An arginine on a strand of this putative acetyltransferase from Vibrio offers a binder two kinds of contact: a charged tip that can pair with acids, and a long side chain against which an aromatic ring can rest. More arginines and lysines surround it, making the site strongly basic.

The target sequence is: MNSLIIKSLEPIRLPILKKLYKAHYPSTKIKGGEHIFVAENATSIVGVVRFRNIDKWQLLTGMMVVPDARRQGIASRLLQYCQSTMLNENVYCFAYVHLQQMYSAYGFRCIDIEALPASLQKLYLRYTQAGKPLIIMQYCG

The starting design, a helical minibinder of 85 residues, is: MKKELYRQILEIAEKIINNEYTKEDFDRLDYLIDEIKEKYGDESEDIEELIYAGEEAIGHFISGPNDIKYDARYMKMILEELLAE

The predicted pose of the binder on its target:
């Protein structure tokens, strides 16, 4: 049995259950589509960052820190780890506007949609059609 | 069959958009997205986007209910295109 916990489902505990259920998908292994990095404390997952492979580029779209763990530098630690392991000029981010300053501190800069590769332009337009309030950033170091 | 899975996911997405979903709906979504990923995960760009949006909705269930609504709208857009084929 691979770390499955059968319990009454509560929203706050779902990341723990998903981690245990999907323990075979650590972020360090790149296979055709994704890197997922997690920040864990002694009892739970408290932060997640997800990258997608699209053509030869990587798109950061899934940065989350649980409310109880915010303002403890967890997003910064995740980005520092990414910076040392995978960030380069092929990495883009569709960031919620309120996160712009955080990403800028770790080497991302805002770009116009015309500077996006075509496949990422298509995706950005689909996300904004769905109502996501996103800006476009690229890692520059 | 793929289209039946799409319809079930669309039903859940609409419940999320309307703020009418339950824990059972969320557990069912998780199961359906895993099934689509396992059986059809490499078939097309639209199916890949559906899987991505579903996995994001599952992750946002704990961390940000405003974001889960955006994920559900994106799933709905994709599913309507897939069902029209």
């Amino acid at each position: 049995m691979n770390s499955l916990i059968i319990k009454s489902l509560e929203p706050i505990r779902l990341p723990i259950l998903k981690k245990l259920y999907k323990a075979h998908y650590p972020s360090t292994k790149i296979k055709g589509g994704e890197h997922i990095f997690v920040a864990e404390n002694a009892t739970s997952i408290v932060g997640v960052v997800r990258f997608r492979n699209i053509d030869k580029w990587q798109l950061l779209t899934g940065m989350m820190v649980v409310p109880d763990a915010r303002r403890q530098g967890i997003a910064s630690r995740l980005l520092q780890y990414c910076q040392s392991t995978m960030l380069n000029e092929n990495v883009y981010c569709f960031a919620y506007v309120h996160l712009q300053q955080m990403y800028s501190a770790y080497g991302f800069r805002c770009i116009d949609i015309e500077a996006l590769p075509a496949s990422l332009q298509k995706l950005y337009l689909r996300y904004t059609q769905a109502g996501k309030p996103l800006i476009i950033m690229q890692y520059c170091g | 069959m793929k289209k039946e899975l799409y319809r079930q996911i669309l039903e859940i997405a609409e419940k999320i958009i309307n703020n009418e979903y339950t824990k059972e709906d969320f557990d069912r979504l998780d199961y359906l997205i895993d099934e689509i990923k396992e059986k059809y995960g490499d078939e097309s760009e639209d199916i890949e986007e559906l899987i991505y949006a579903g996995e994001e909705a599952i992750g946002h269930f704990i961390s940000g209910p405003n974001d889960i609504k955006y994920d559900a709208r994106y799933m709905k857009m994709i599913l309507e295109e897939l069902l029209a084929e």

All structures and binding outcomes here are computed rather than measured. In the starting model, the binder's third helix lies across that arginine, Arg50, and its neighbor Arg52, while the fourth helix meets the target's helix and loop from Arg126 to Pro133.

The first design changes binder Lys23 to Tyr and Glu56 to Asp. Lys23 sits in a loop with no lasting target contact, while Glu56, in the third helix, forms a salt bridge with target Arg50. When these substitutions are introduced, predicted binding is weakened. The variant cannot be placed reliably on the target. Aspartate keeps the charge but is one carbon shorter, so it may reach the arginine less well, though Tyr23 could also contribute.

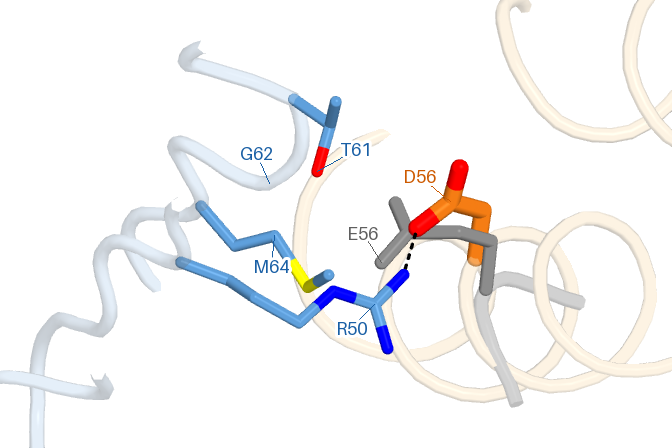
Glu56 to Asp, with the old side chain gray, the new one orange, and target Arg50, Thr61, Gly62 and Met64 blue. Each close-up shows one of several predicted models, with close polar atoms joined by dashes; only those that persist from model to model count as bonds in the text.

Next comes Ile78 to Leu in the binder's fourth helix, where the isoleucine only grazes target Arg126. This design is predicted to bind about as strongly as the start, which remains the best design so far. Leucine grazes the same arginine, as might be expected of a similar hydrocarbon. Elsewhere, binder Lys37 gains a hydrogen bond to target Ser27 and binder Ile58 settles against target Ala23, without evident benefit.

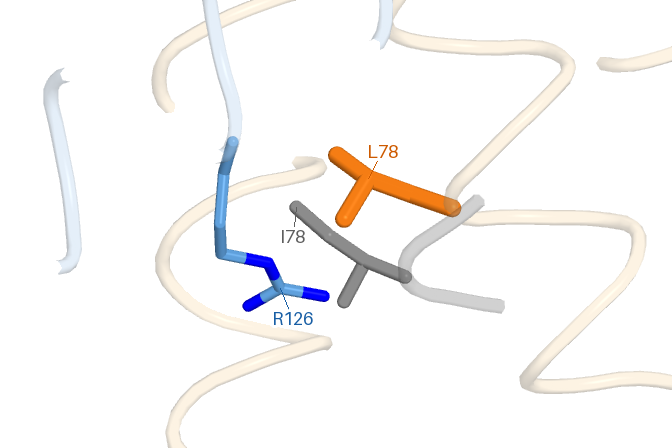
Ile78 to Leu, beside target Arg126.

Another design combines Tyr52 to Asn with Glu81 to Tyr. Binder Tyr52, in the third helix, rests against target Arg50 and Arg52 and hydrogen bonds to Thr61; binder Glu81, in the fourth, pairs with target Arg126. The predicted change in binding is a decrease. No dependable arrangement of the complex emerges. Asparagine probably cannot cover the arginines as a ring does, and position 81 loses its charge, so either substitution could be responsible.

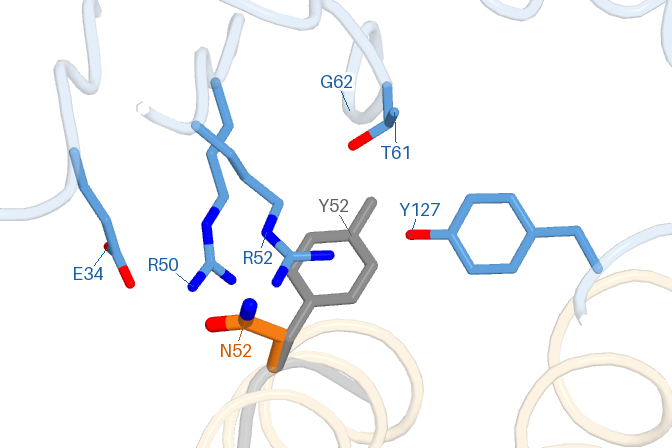
Tyr52 to Asn, laid onto the earlier design's pose, near target Glu34, Arg50, Arg52 and Thr61.

Tyr52 to Gln is then paired with Tyr74 to Met. The first binder tyrosine lies on target Arg50 and Arg52, and the second, in the fourth helix, lies against target Arg126, Tyr127 and Ala130. Relative to the starting design, the pair seems to disfavor complex formation in the prediction. The new contacts are uncertain. Both replacements exchange a broad, rigid ring for a flexible chain, which plausibly fits these surfaces less well.

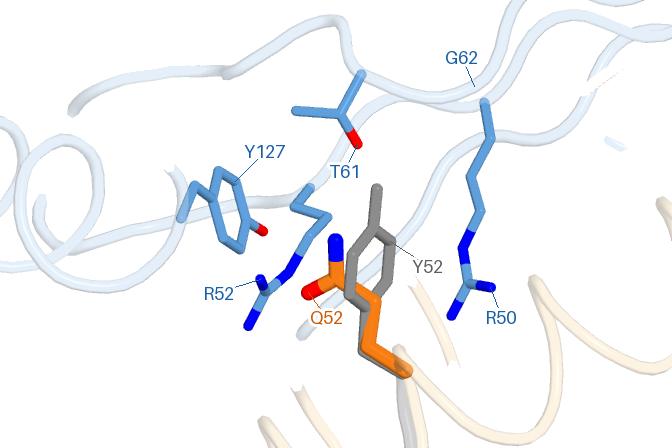
Tyr52 to Gln, laid onto the earlier design's pose, near target Arg50, Arg52, Thr61 and Tyr127.

The following design changes Glu48 to Ile in the third helix and Gly64 to Glu in the loop after it. Binder Glu48 just brushes target Arg52, and Gly64 has no consistent partner. With these on the binder, predicted binding goes up, and both are carried forward. Ile48 lightly touches target Lys31 and Arg52, and Glu64 lightly touches target Arg70. Such faint contacts explain little, although an acid near Arg70 may be electrostatically helpful.

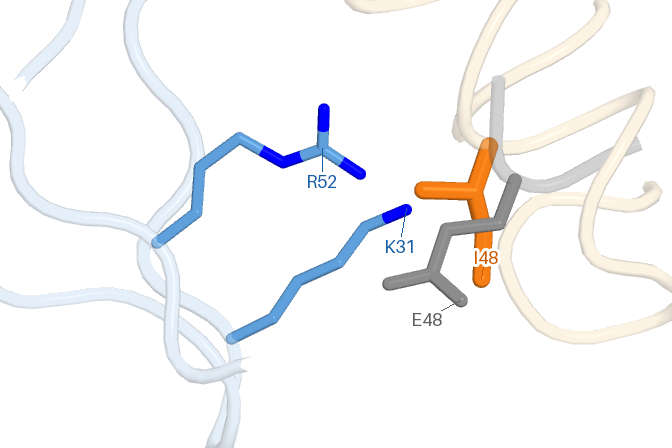
Glu48 to Ile, beside target Lys31 and Arg52.

On this new background, Gly41 to Glu alters a binder loop residue that only skims target Lys31. The bottom line is that predicted binding is essentially unaffected, and the substitution is not kept. Glu41 does lie against Lys31 and form a salt bridge with it. The cost of shedding water and ordering two flexible side chains may cancel the attraction.

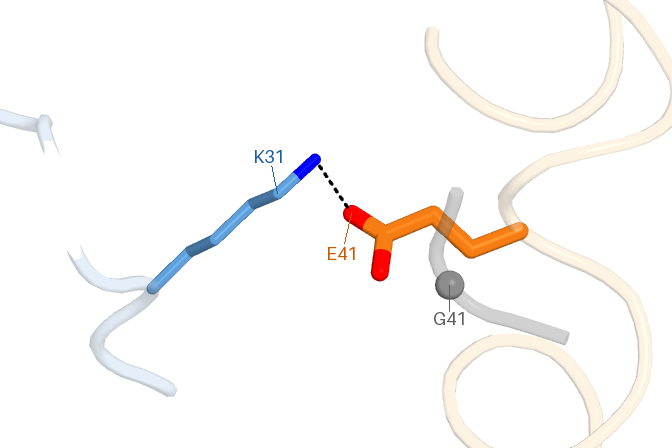
Gly41 to Glu, beside target Lys31.

Glu55 to Tyr comes with Tyr70 to Met. Binder Glu55, in the third helix, pairs with target Arg50, while Tyr70, in the fourth, nestles against target Tyr96 and the loop of Gly131, Lys132 and Pro133. When both enter the best design so far, modelled binding is weakened. The binder's position becomes unclear. Losing a charge pair, losing the ring against the loop, or both could account for this.

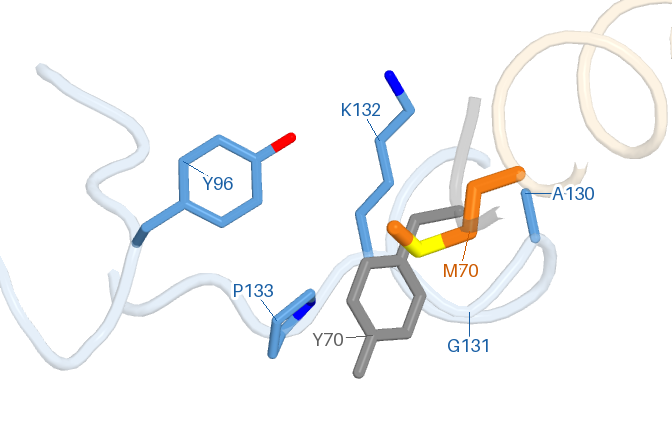
Tyr70 to Met, with target Tyr96, Ala130, Gly131, Lys132 and Pro133.

The next design takes Tyr52 to Leu and Ser63 to Asn. Binder Tyr52 still covers target Arg50 and Arg52; Ser63, at the end of the third helix, touches target Met64 and makes a backbone hydrogen bond with Arg70. This binder is predicted to bind far more weakly than the best design so far. Its placement is unresolved. Leucine is hydrophobic but lacks tyrosine's flat face and hydroxyl, and asparagine may fit poorly where the smaller serine sits.

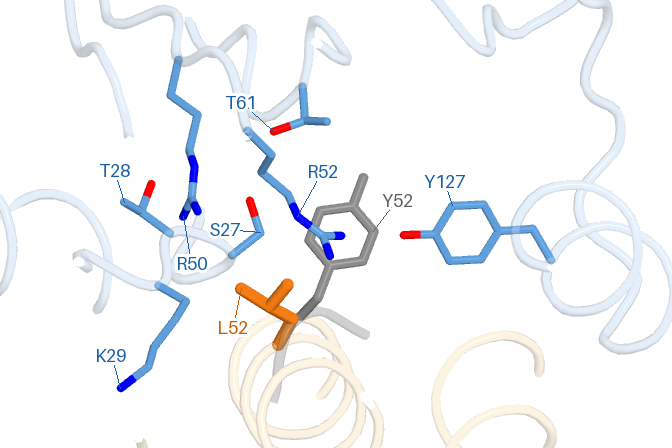
Tyr52 to Leu, with target residues including Arg50, Arg52, Thr61 and Tyr127.

Glu56 to Thr is combined with Glu64 to Ala. In the current model both binder glutamates make only glancing contacts, Glu56 with target Arg50 and Gly62, and Glu64 with target Arg70. The computed effect on binding is a decrease. There is no trustworthy structure to inspect, but removing two acids may reduce attraction to this basic site, since charges act beyond direct contact.

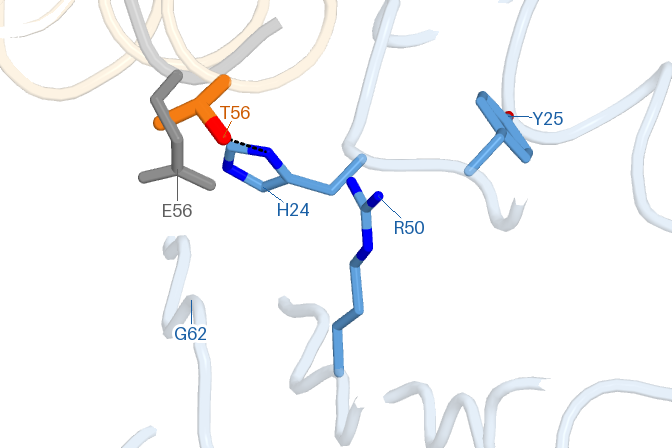
Glu56 to Thr, with target His24, Tyr25, Arg50 and Gly62.

Glu49 to Asp and Glu56 to Asn both shorten side chains on the binder's third helix. Glu49 forms a salt bridge with target Arg52, and Glu56 sits at the edge of target Arg50 and Gly62. Relative to the best design so far, the pair is predicted to strongly disfavor complex formation. The model settles on no clear binding mode. One shortened acid and one neutralized acid probably serve the two arginines poorly.

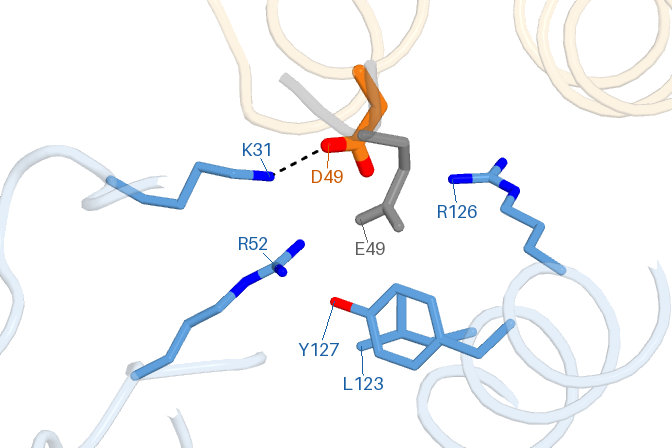
Glu49 to Asp, with target Lys31, Arg52, Leu123, Arg126 and Tyr127.

Ile78 to Leu returns, now in a binder carrying Ile48 and Glu64, with the isoleucine again only grazing target Arg126. Predicted binding goes up against the best design so far, and Leu78 is kept. Its contact with Arg126 stays marginal, so the contacts do not explain the gain. Because the same substitution is neutral in the starting design, its benefit may depend on the background or reflect variation between predictions.

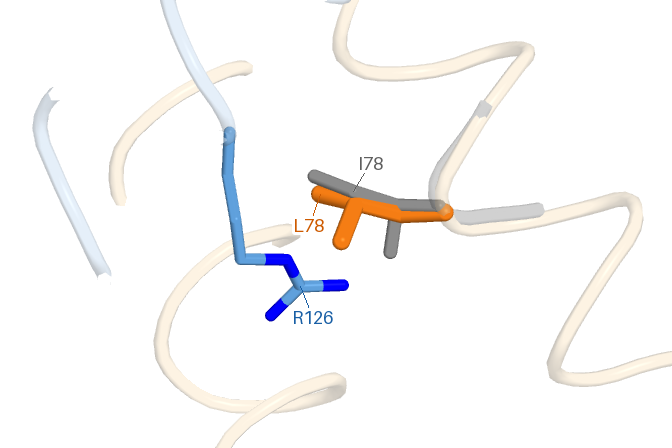
Ile78 to Leu, next to target Arg126.

Tyr52 to Gln is now joined by Tyr74 to His. Here binder Tyr52 hydrogen bonds to target Glu34 while lying on Arg50 and Arg52, and binder Tyr74 contacts target Arg126, Tyr127, Ala130 and Lys132. The upshot is much poorer predicted binding. The new side chains cannot be located with confidence. Histidine is aromatic but smaller and more polar than tyrosine, so both positions probably lose packing surface.

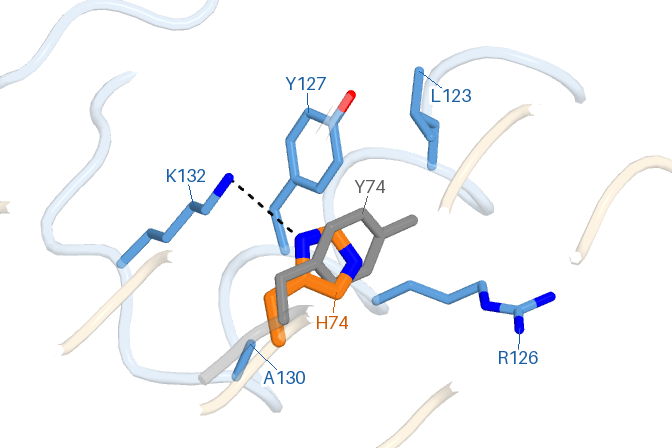
Tyr74 to His, with target Leu123, Arg126, Tyr127, Ala130 and Lys132.

Another pairing is Tyr52 to Leu with Glu81 to Gln. Binder Tyr52 contacts target Glu34, Arg50 and Arg52, and binder Glu81 bridges to target Arg126. When these are introduced into the best design so far, predicted binding is greatly weakened. Again no reliable complex results. Leucine cannot make the hydroxyl's hydrogen bond and glutamine cannot form a salt bridge; both losses may matter, in unknown proportions.

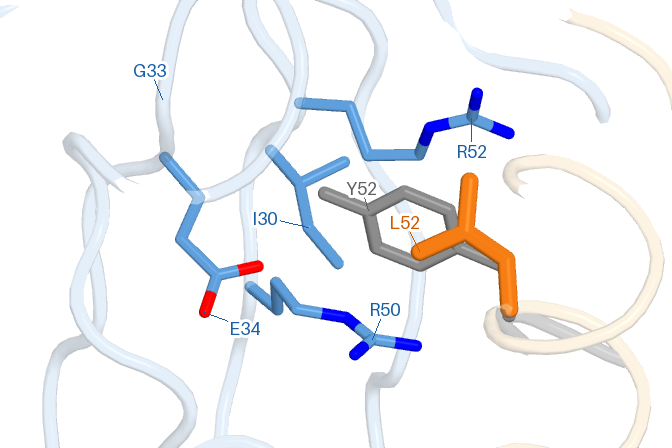
Tyr52 to Leu, laid onto the earlier design's pose, near target Ile30, Glu34, Arg50 and Arg52.

Asp30 to Tyr and Asp67 to Leu alter separate parts of the interface. Binder Asp30, in the second helix, currently rests against target Lys22, and Asp67, early in the fourth, against target Tyr96. This binder is predicted to bind far more strongly than the best design so far, and both substitutions are carried forward. Tyr30 lies along target Lys18 and Lys22, and Leu67 contacts target Tyr96 and His98. Binder Glu64 also trades a salt bridge with target Arg70, present in the preceding model, for a hydrogen bond to His98. A ring probably suits the lysines' hydrocarbon stems, and leucine the aromatic pair, better than aspartate does, but neither substitution can be credited alone.

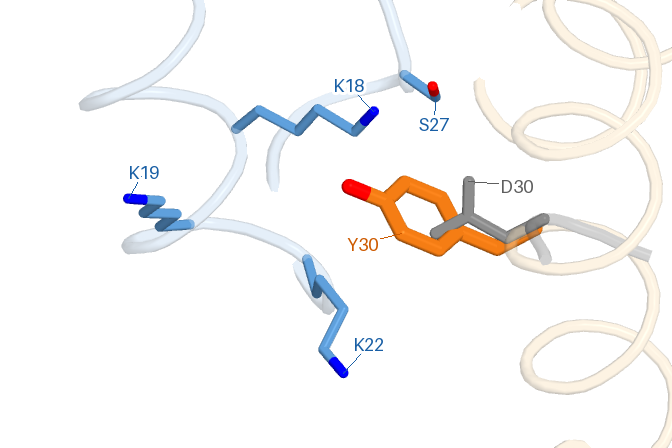
Asp30 to Tyr, with target Lys18, Lys19, Lys22 and Ser27.

Glu64 to Pro is then combined with Leu67 to Lys. Binder Glu64 touches and hydrogen bonds to target His98, while Leu67 sits against target Tyr96 and His98. The predicted change in binding is a large decrease. Pro64 only brushes target Arg70, and Lys67 scarcely meets the aromatic pair. Binder Ser63 leaves target Met64 and swaps its backbone hydrogen bond with Arg70 for another hydrogen bond to that residue, while binder Ile62 gains contact with target Pro67. Lysine's charge likely suits the aromatic patch poorly, and proline may reshape the loop.

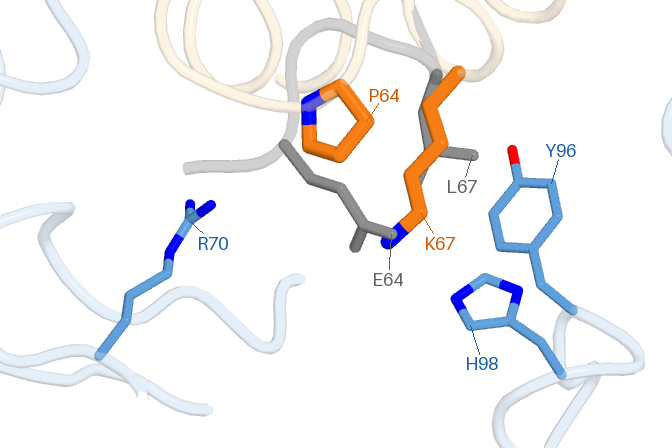
Leu67 to Lys and Glu64 to Pro, with target Arg70, Tyr96 and His98.

Glu49 to Gln and Glu56 to Gln replace binder acids that now form salt bridges with target Arg52 and Arg50, respectively. Relative to the best design so far, the pair seems to strongly disfavor the modelled complex. Its geometry is left uncertain. Since glutamine nearly matches glutamate in size, lost charge at one or both positions is the likeliest cause.

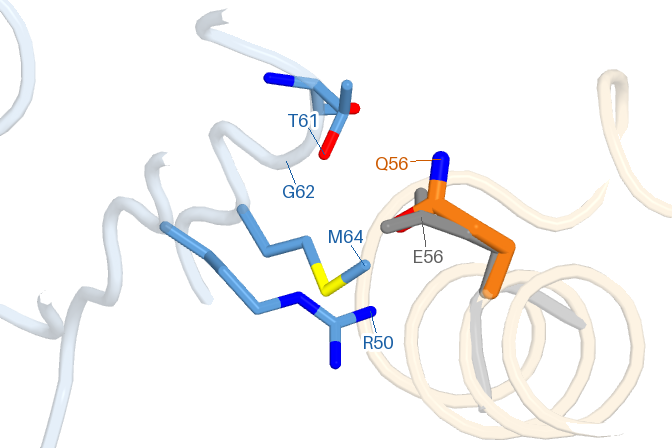
Glu56 to Gln, laid onto the earlier design's pose, near target Arg50, Thr61, Gly62 and Met64.

The best design overall carries Asp30 to Tyr, Glu48 to Ile, Gly64 to Glu, Asp67 to Leu and Ile78 to Leu. It is predicted to bind far better than the start, with a confidently modelled interface.

Its sequence is: MKKELYRQILEIAEKIINNEYTKEDFDRLYYLIDEIKEKYGDESEDIIELIYAGEEAIGHFISEPNLIKYDARYMKMLLEELLAE

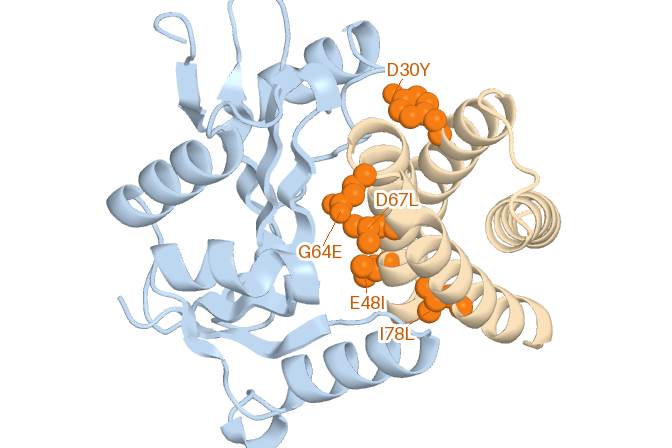
The whole final complex, with the target pale blue, the binder pale orange, and side chains that differ from the start as orange spheres.

Against this target, the predictions favor a binder that combines acids with broad packing surfaces. On the third helix, that means glutamates at 49, 55 and 56 facing target Arg52 and Arg50, with tyrosine at 52 across both arginines. On the fourth, it means tyrosines at 70 and 74 against the target's Arg126 to Pro133 stretch, and glutamate at 81 paired with Arg126. Binder Asp34, Glu45, Asp46 and Asp71 add salt bridges whose importance is untested.

Not every interface position calls for an acid. The predictions favor tyrosine at 30 along target Lys18 and Lys22, together with leucine at 67 on target Tyr96 and His98, with binder Glu64 alongside. They disfavor designs that replace the interface tyrosines, shorten or neutralize the glutamates facing arginines, or combine proline at 64 with lysine at 67. These preferences come from paired substitutions, so they are firmer for the combinations than for any single position.